# Shaping a nanobody against a CprB domain protein

The target is the CprB tetracyclin repressor-like C-terminal domain-containing protein from *Lysinibacter cavernae*.

Target sequence: MSDIASQGFDTAATAVVVSPDDPLATIVRFALSVGYRYIHDVPTRAVNRLLDESIHLPLGIPAPYVDWIQLAEHLLRQAIALGQLHNTIDPAKQAVTLVAGMTGIQRLSELLDERDLVLERVAEMLTVVFSGMGAANANDLVGRVAAEPGPAQLLR

Starting nanobody, numbered sequentially along its chain: QVQLQESGGGLVQAGGSLRLSCAASGRLDSIITMGWFRQAPGKEREFVAAIIRFSPSTKYVDSVKGRFTISRDNSKNTVYLEMNSLKPEDTAVYYCGASRVVGPSFFELLDPDYWGQGTQVTVSS

In silico complex, binder last:
């Protein structure tokens, strides 16, 4: 019998081109891509559950969290350098904030509405966090990126 | 806008070792992953190993796990491939690749935007 859930996901739809010239938009695209993958890919949800359980083990921070935090920190540093965020922001701390928000949204959406509102919640979280970091047009930026065609159509 | 220069290829007997280097130059701010691919005569280019620029995370094709090690020196913008216990089937032109494209799992979409010219590795019996 085929594994219907594993058949339905197109990984090309979640690809993101990283651009340091547009770092906040890149963060939005990547976060929405992560949320989209979480909604539609059963193996991804299984891995995320195992990552949740690893916090009970003395093994250090799992590699996917490290990779996400370090990408976010890089992009936040570029946004600060471009004057898009307050220069008093600590990008390392706020990278953790963003990944924590993503993780919390994924877990609570599983419990509250079977993932129906993951992308909406991600967009709302990013709007609030970017505004708090001094982005002057966070709502317009996040709304514009969320209205773009799916992640695969953001390649090149 | 990004240039990749491979070095370290050559001829080696089976069981031997080689170390490949890939020096990157140009605008590197958008490069998230770098890695190695290889193309044997008459075959398609295949993925060998990759490393994330900002973290220690790596990925290998199964046939080289335990024999090859990818590493990086960010102060030199250089990625290395240490190849041990070489086999005749490792014979190929090895290419360095660099990518701006990332998926949610980083290595899932290994699609280099930039390529080096390649370096020949030949493993004799």
């Amino acid at each position: 019998m085929s594994d219907i859930a594993s058949q339905g996901f197109d990984t090309a739809a979640t690809a993101v081109v990283v651009s340091p010239d547009d770092p906040l938009a890149t963060i939005v695209r990547f976060a929405l891509s992560v949320g989209y993958r979480y909604i539609h890919d059963v193996p991804t949800r299984a891995v995320n559950r195992l990552l949740d359980e690893s916090i009970h083990l003395p093994l250090g921070i799992p590699a996917p969290y490290v990779d996400w935090i370090q990408l976010a920190e890089h992009l936040l540093r570029q946004a600060i350098a471009l004057g898009q965020l307050h220069n008093t922001i600590d990008p390392a701390k706020q990278a953790v904030t963003l990944v924590a928000g993503m993780t919390g949204i994924q877990r609570l959406s599983e419990l509250l509405d079977e993932r129906d509102l993951v992308l909406e919640r991600v967009a709302e979280m990013l709007t609030v966090v970017f505004s708090g970091m001094g982005a002057a047009n966070a709502n317009d930026l996040v709304g514009r990126v969320a209205a773009e065609p799916g992640p695969a159509q953001l390649l090149r | 806008q990004v240039q990749l220069q491979e070095s370290g290829g050559g001829l080696v007997q089976a069981g031997g070792s080689l170390r490949l280097s890939c020096a990157a130059s140009g605008r590197l701010d958008s490069i998230i992953t770098m890695g190695w691919f290889r193309q044997a005569p008459g075959k398609e280019r295949e993925f060998v190993a990759a490393i994330i620029r900002f973290s220690p995370s790596t990925k290998y094709v199964d046939s080289v796990k335990g024999r090859f090690t990818i590493s990086r020196d960010n102060s030199k913008n250089t990625v290395y491939l240490e190849m041990n216990s070489l086999k005749p089937e490792d014979t190929a032109v090895y290419y360095c690749g660099a990518s701006r494209v990332v998926g949610p799992s980083f290595f899932e979409l290994l699609d280099p935007d930039y390529w080096g010219q390649g370096t020949q590795v030949t493993v004799s019996s």

All structures and effects on binding described here are computed predictions, not measurements.

## CDR3 and its CDR1 neighbour

What happens when CDR3 takes the mutations V101R and G103S? The modelled interaction gets stronger, and this variant becomes the template for further mutations. V101 only grazes the target's A15–V17 loop, whereas R101 lies against V16 and V17, probably helped by its longer reach. S103 makes little contact, like the glycine before it, and binder V102 gains target L71. Neither mutation can be credited alone.

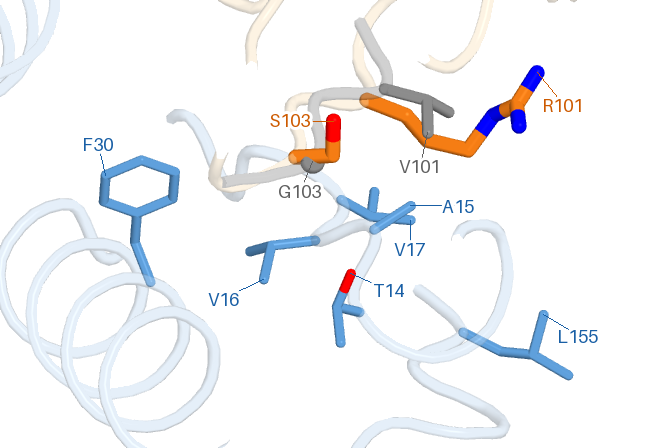
V101R and G103S near target T14–V17 and F30, with old side chains gray, new ones orange and target residues blue. In every panel, a dashed line is a polar contact in that particular model; the text goes by what most predictions agree on, which may be fewer bonds.

How does the template respond to D29N in CDR1 with P104S in CDR3? The modelled interaction weakens, so the template stays. N29 still touches target P20, while its backbone hydrogen bond moves from target Q78 to H74. P104 nestles against target T14, S33, V34 and R37. Serine keeps the backbone bond to target W68 but trades that packing for a hydrogen bond to R37, possibly a poor exchange.

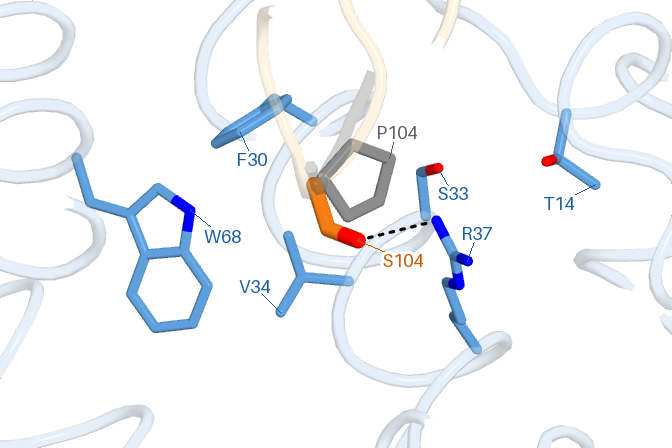
P104S among target T14, S33, V34, R37 and W68.

What about F106L with L109R, both in CDR3? This pair makes the modelled interaction much weaker and is dropped. F106 sits among target F30, D67, W68 and L71, but leucine reaches only D67, suggesting that this largely hydrophobic site suits a phenyl ring. L109 rests on target A12 and A15, while arginine merely brushes T11.

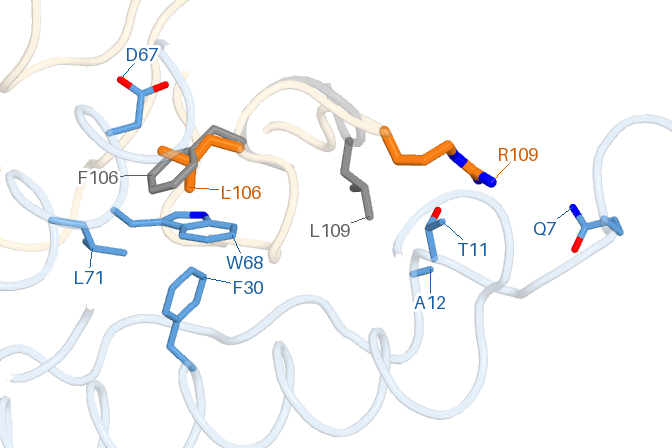
F106L and L109R with target T11, A12, F30, D67, W68 and L71.

And if CDR3 takes R100T and L109P? The modelled interaction gets stronger, and both join R101 and S103 in the template. T100 gives up arginine's contact with target V17 but keeps the backbone-to-backbone hydrogen bond with V18. P109 retains target A12, loses A15 and may stiffen the loop. Binder V102 now meets target V18, S103 meets target A15, and S105 hydrogen-bonds to target R37. Other contacts with target V17, L71 and T11 lapse, so any benefit may lie in how the whole loop settles.

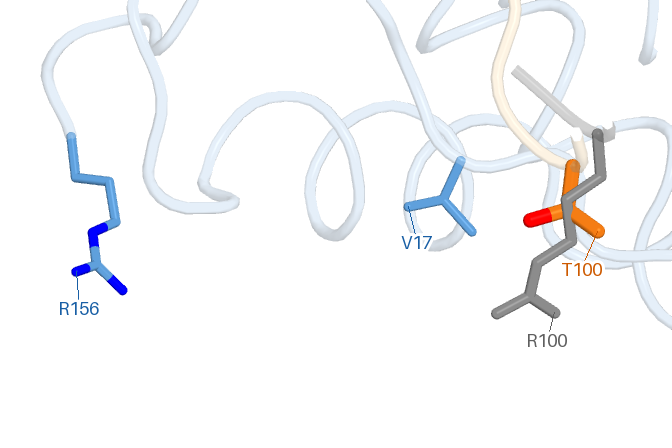
R100T beside target V17 and R156.

## The target's helices and the loop around P20

Where do S30T in CDR1 and F54E in CDR2 lead? To a much weaker modelled interaction, and neither is kept. F54 spreads across Q70, L71 and H74 on a target helix, while glutamate touches only H74, probably because a charged chain cannot replace a broad nonpolar face. T30 has a looser hold on target P20 than serine, and binder R27 loses its salt bridge with target D21.

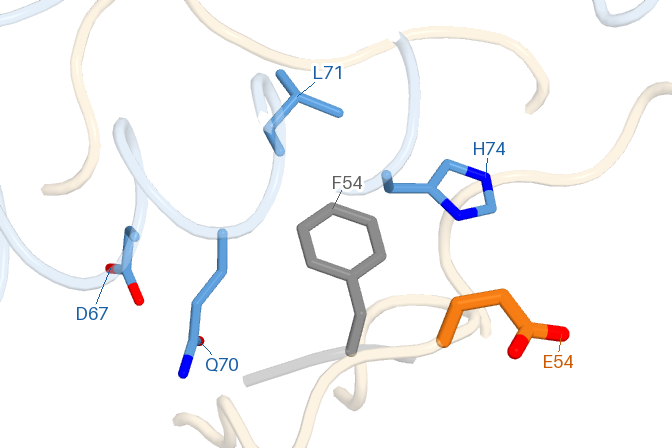
F54E facing target D67, Q70, L71 and H74.

What follows from D29S together with S103G? The modelled interaction becomes far weaker, leaving the template unchanged. In the template, D29 touches target P20 and makes a backbone hydrogen bond to Q78, while S103 rests against target A15. The variant cannot be placed reliably on the target, so there are no new contacts to explain the loss.

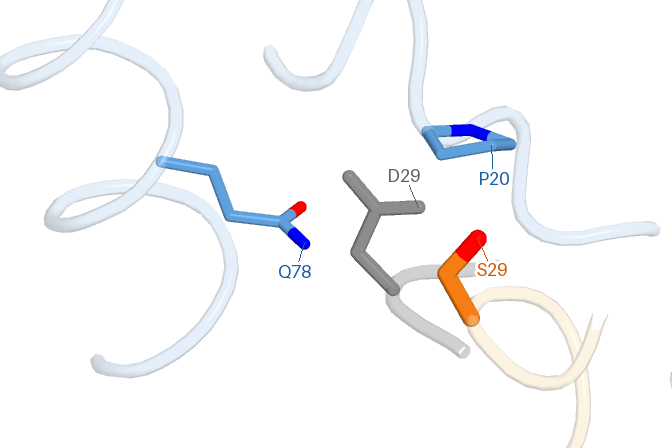
D29S with target P20 and Q78.

How do P56T in CDR2 and E108K in CDR3 fare? They weaken the modelled interaction greatly and are set aside. Position 56 only skims target Q70 with either residue. E108, however, forms a salt bridge with target R37. Lysine touches target T11 but puts a positive charge near that arginine, making repulsion a likely cause.

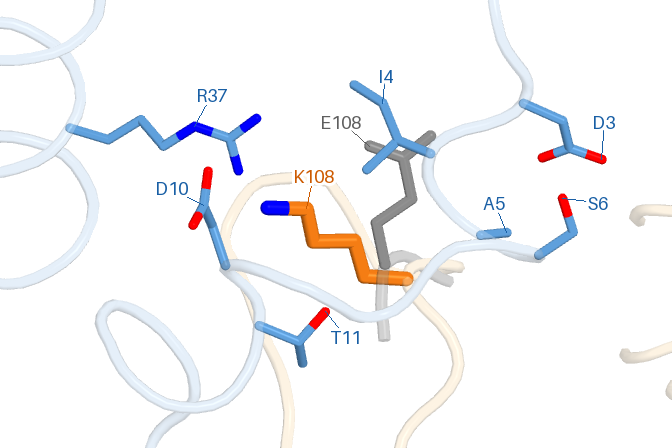
E108K near target D10, T11 and R37.

What does D29Y do alongside R101L? The result is a far weaker modelled interaction, and the template stands. Tyrosine keeps target P20 and adds packing against H74 and Q78, but the binder shifts, and its R27 and S30 lose P20. Leucine touches target V17 in place of A15 and V16, and cannot supply arginine's hydrogen bond to the A15 backbone. New contacts at one residue can come with losses around it.

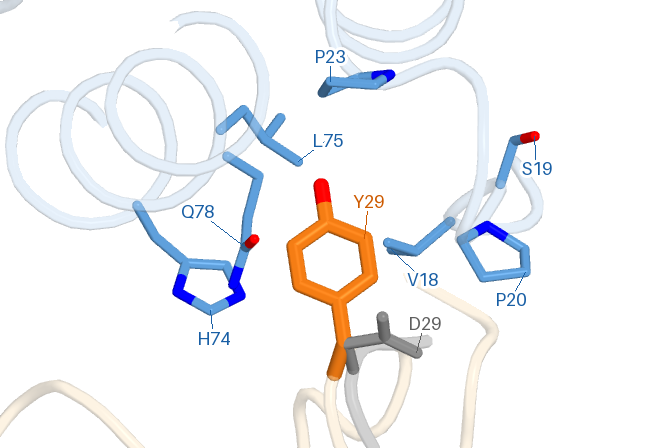
D29Y among target P20, H74, L75 and Q78.

Suppose R27K in CDR1 accompanies E108R: what then? The modelled interaction gets weaker, so both are discarded. R27 lies against target P20 and pairs with D21, but lysine finds no lasting contact despite carrying the same charge. R108 gives up the salt bridge with target R37 and hardly reaches T11. Either lost charge pair could contribute.

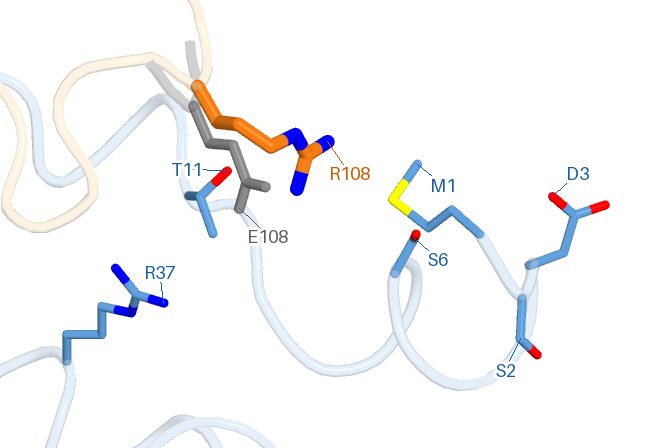
E108R with target D3, S6, T11 and R37.

## CDR3 along the target loop and CDR2 at target D67

What is the effect of T100S and F106Y? The modelled interaction weakens sharply, and the pair is not retained. S100 preserves the backbone bond to target V18. Y106 leaves the site formed by target F30, D67, W68 and L71 and touches P64 instead. Its added hydroxyl may lack room or a polar partner in that site, although the serine could also matter.

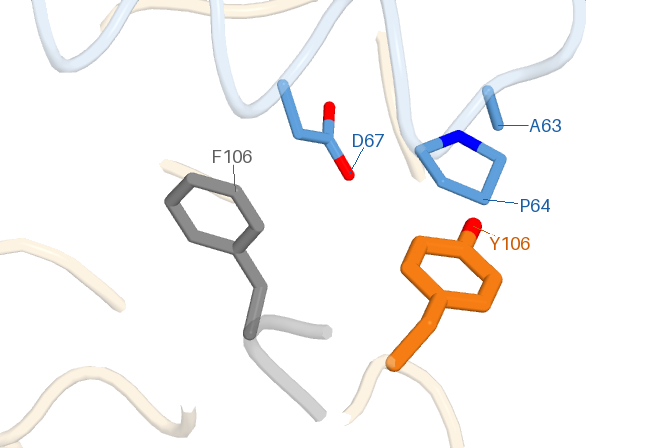
F106Y near target A63, P64 and D67, with the old binder laid onto the new pose.

How does the template take S30I with T100L? Its modelled interaction gets much weaker, and neither mutation carries forward. I30 still touches target P20, and L100 still bonds to the backbone of target V18. Binder S55 loses its packing against target Q70, as does V102 against target V18, but these changes do not clearly explain so large a drop.

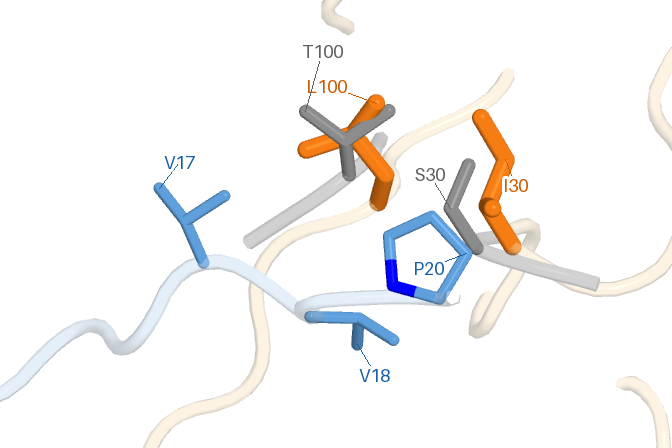
T100L and S30I beside target V17, V18 and P20.

What if T100L is paired with S55R in CDR2? The modelled interaction is again far weaker, and the template holds. S55 hydrogen-bonds to target D67 and touches Q70. Arginine forms a salt bridge with D67, hydrogen-bonds to Q70 and reaches V66, though binder I52 loses D67. L100 keeps its backbone bond. The contacts leave the outcome unexplained, but suspicion falls on T100L, which the previous variant shares.

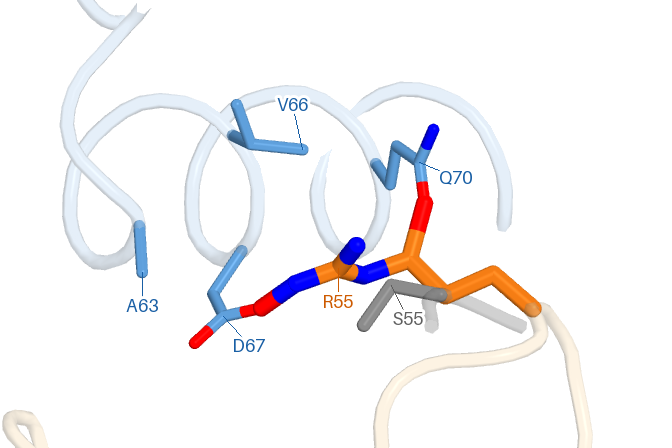
S55R facing target A63, V66, D67 and Q70.

What comes of combining D29M and R101S? A much weaker modelled interaction rules this variant out. The mutations replace the aspartate beside target P20 and Q78 and the arginine that holds target A15 and V16. No dependable binding arrangement emerges, so what the new side chains do is unknown.

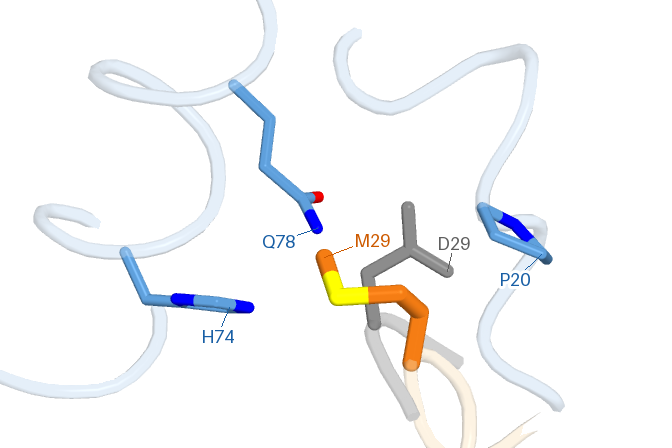
D29M with target P20, H74 and Q78.

How do S55D and S103T change things? They make the modelled interaction weaker, and the template keeps both serines. D55 replaces a hydrogen bond to target D67 with a nearby like charge, which probably repels it. T103 touches target A15 just as serine does, though neighbouring CDR3 contacts rearrange and binder V102 loses target V18.

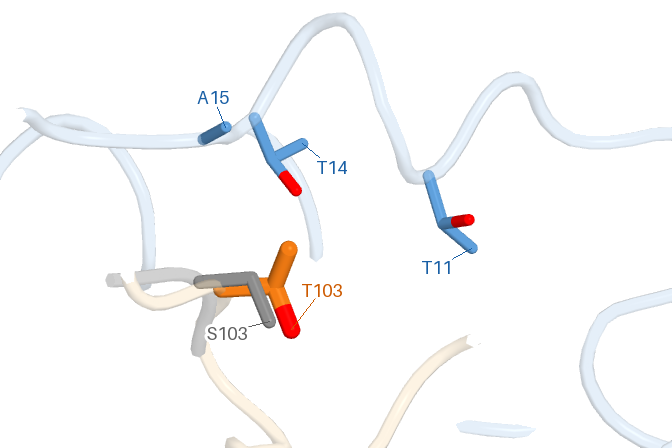
S103T beside target T11, T14 and A15.

What do S57N in CDR2 and R101K bring? The modelled interaction gets weaker, and the template remains. N57 keeps serine's hydrogen bond to target D67 and adds some packing there. K101 still touches target V16 but loses both the contact and the backbone hydrogen bond at A15. This suggests that arginine's shape and hydrogen-bonding group matter beyond its charge.

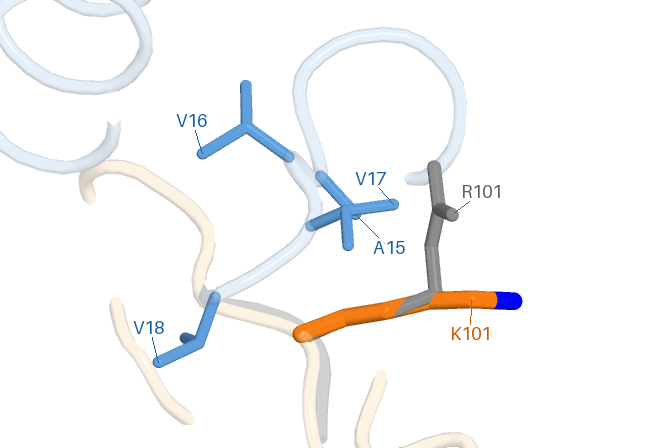
R101K along target A15, V16, V17 and V18.

## The interface as a whole

The best design carries R100T, V101R, G103S and L109P. Its modelled interaction is far stronger than that of the starting nanobody, and its interface is predicted with confidence.

Final sequence: QVQLQESGGGLVQAGGSLRLSCAASGRLDSIITMGWFRQAPGKEREFVAAIIRFSPSTKYVDSVKGRFTISRDNSKNTVYLEMNSLKPEDTAVYYCGASTRVSPSFFEPLDPDYWGQGTQVTVSS

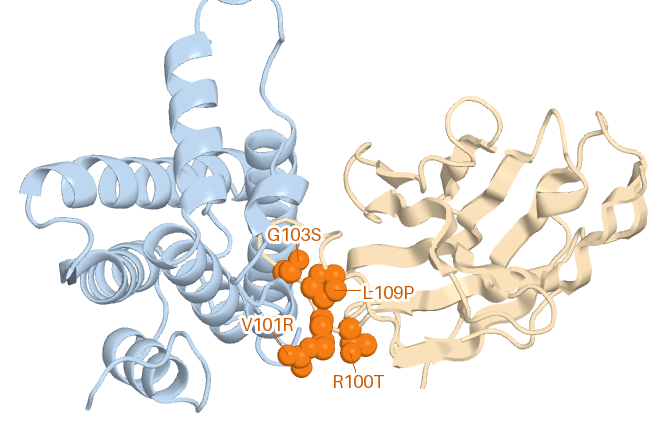
The final complex, with the target pale blue, the binder pale orange and the side chains from R100T, V101R, G103S and L109P as orange spheres.

Because every variant changes a pair of residues, preferences at single positions are inferences. The predictions favor a CDR3 that runs along the target's A15–V18 loop, with backbone bonds from T100 and V102, an arginine at 101 and a small serine at 103. Against the target's helices they favor proline at binder positions 104 and 109, phenylalanine at 54 and 106, and small hydroxyl side chains at 55 and 57 facing target D67. They also favor complementary charges, with binder R27 opposite target D21 and binder E108 opposite target R37, and they keep binder D29 and S30 beside target P20.

The predictions argue against placing like charges near target D67 or R37, exchanging F106 for leucine or tyrosine, putting glutamate at binder position 54 or leucine at 100, and assuming that lysine can stand in for arginine.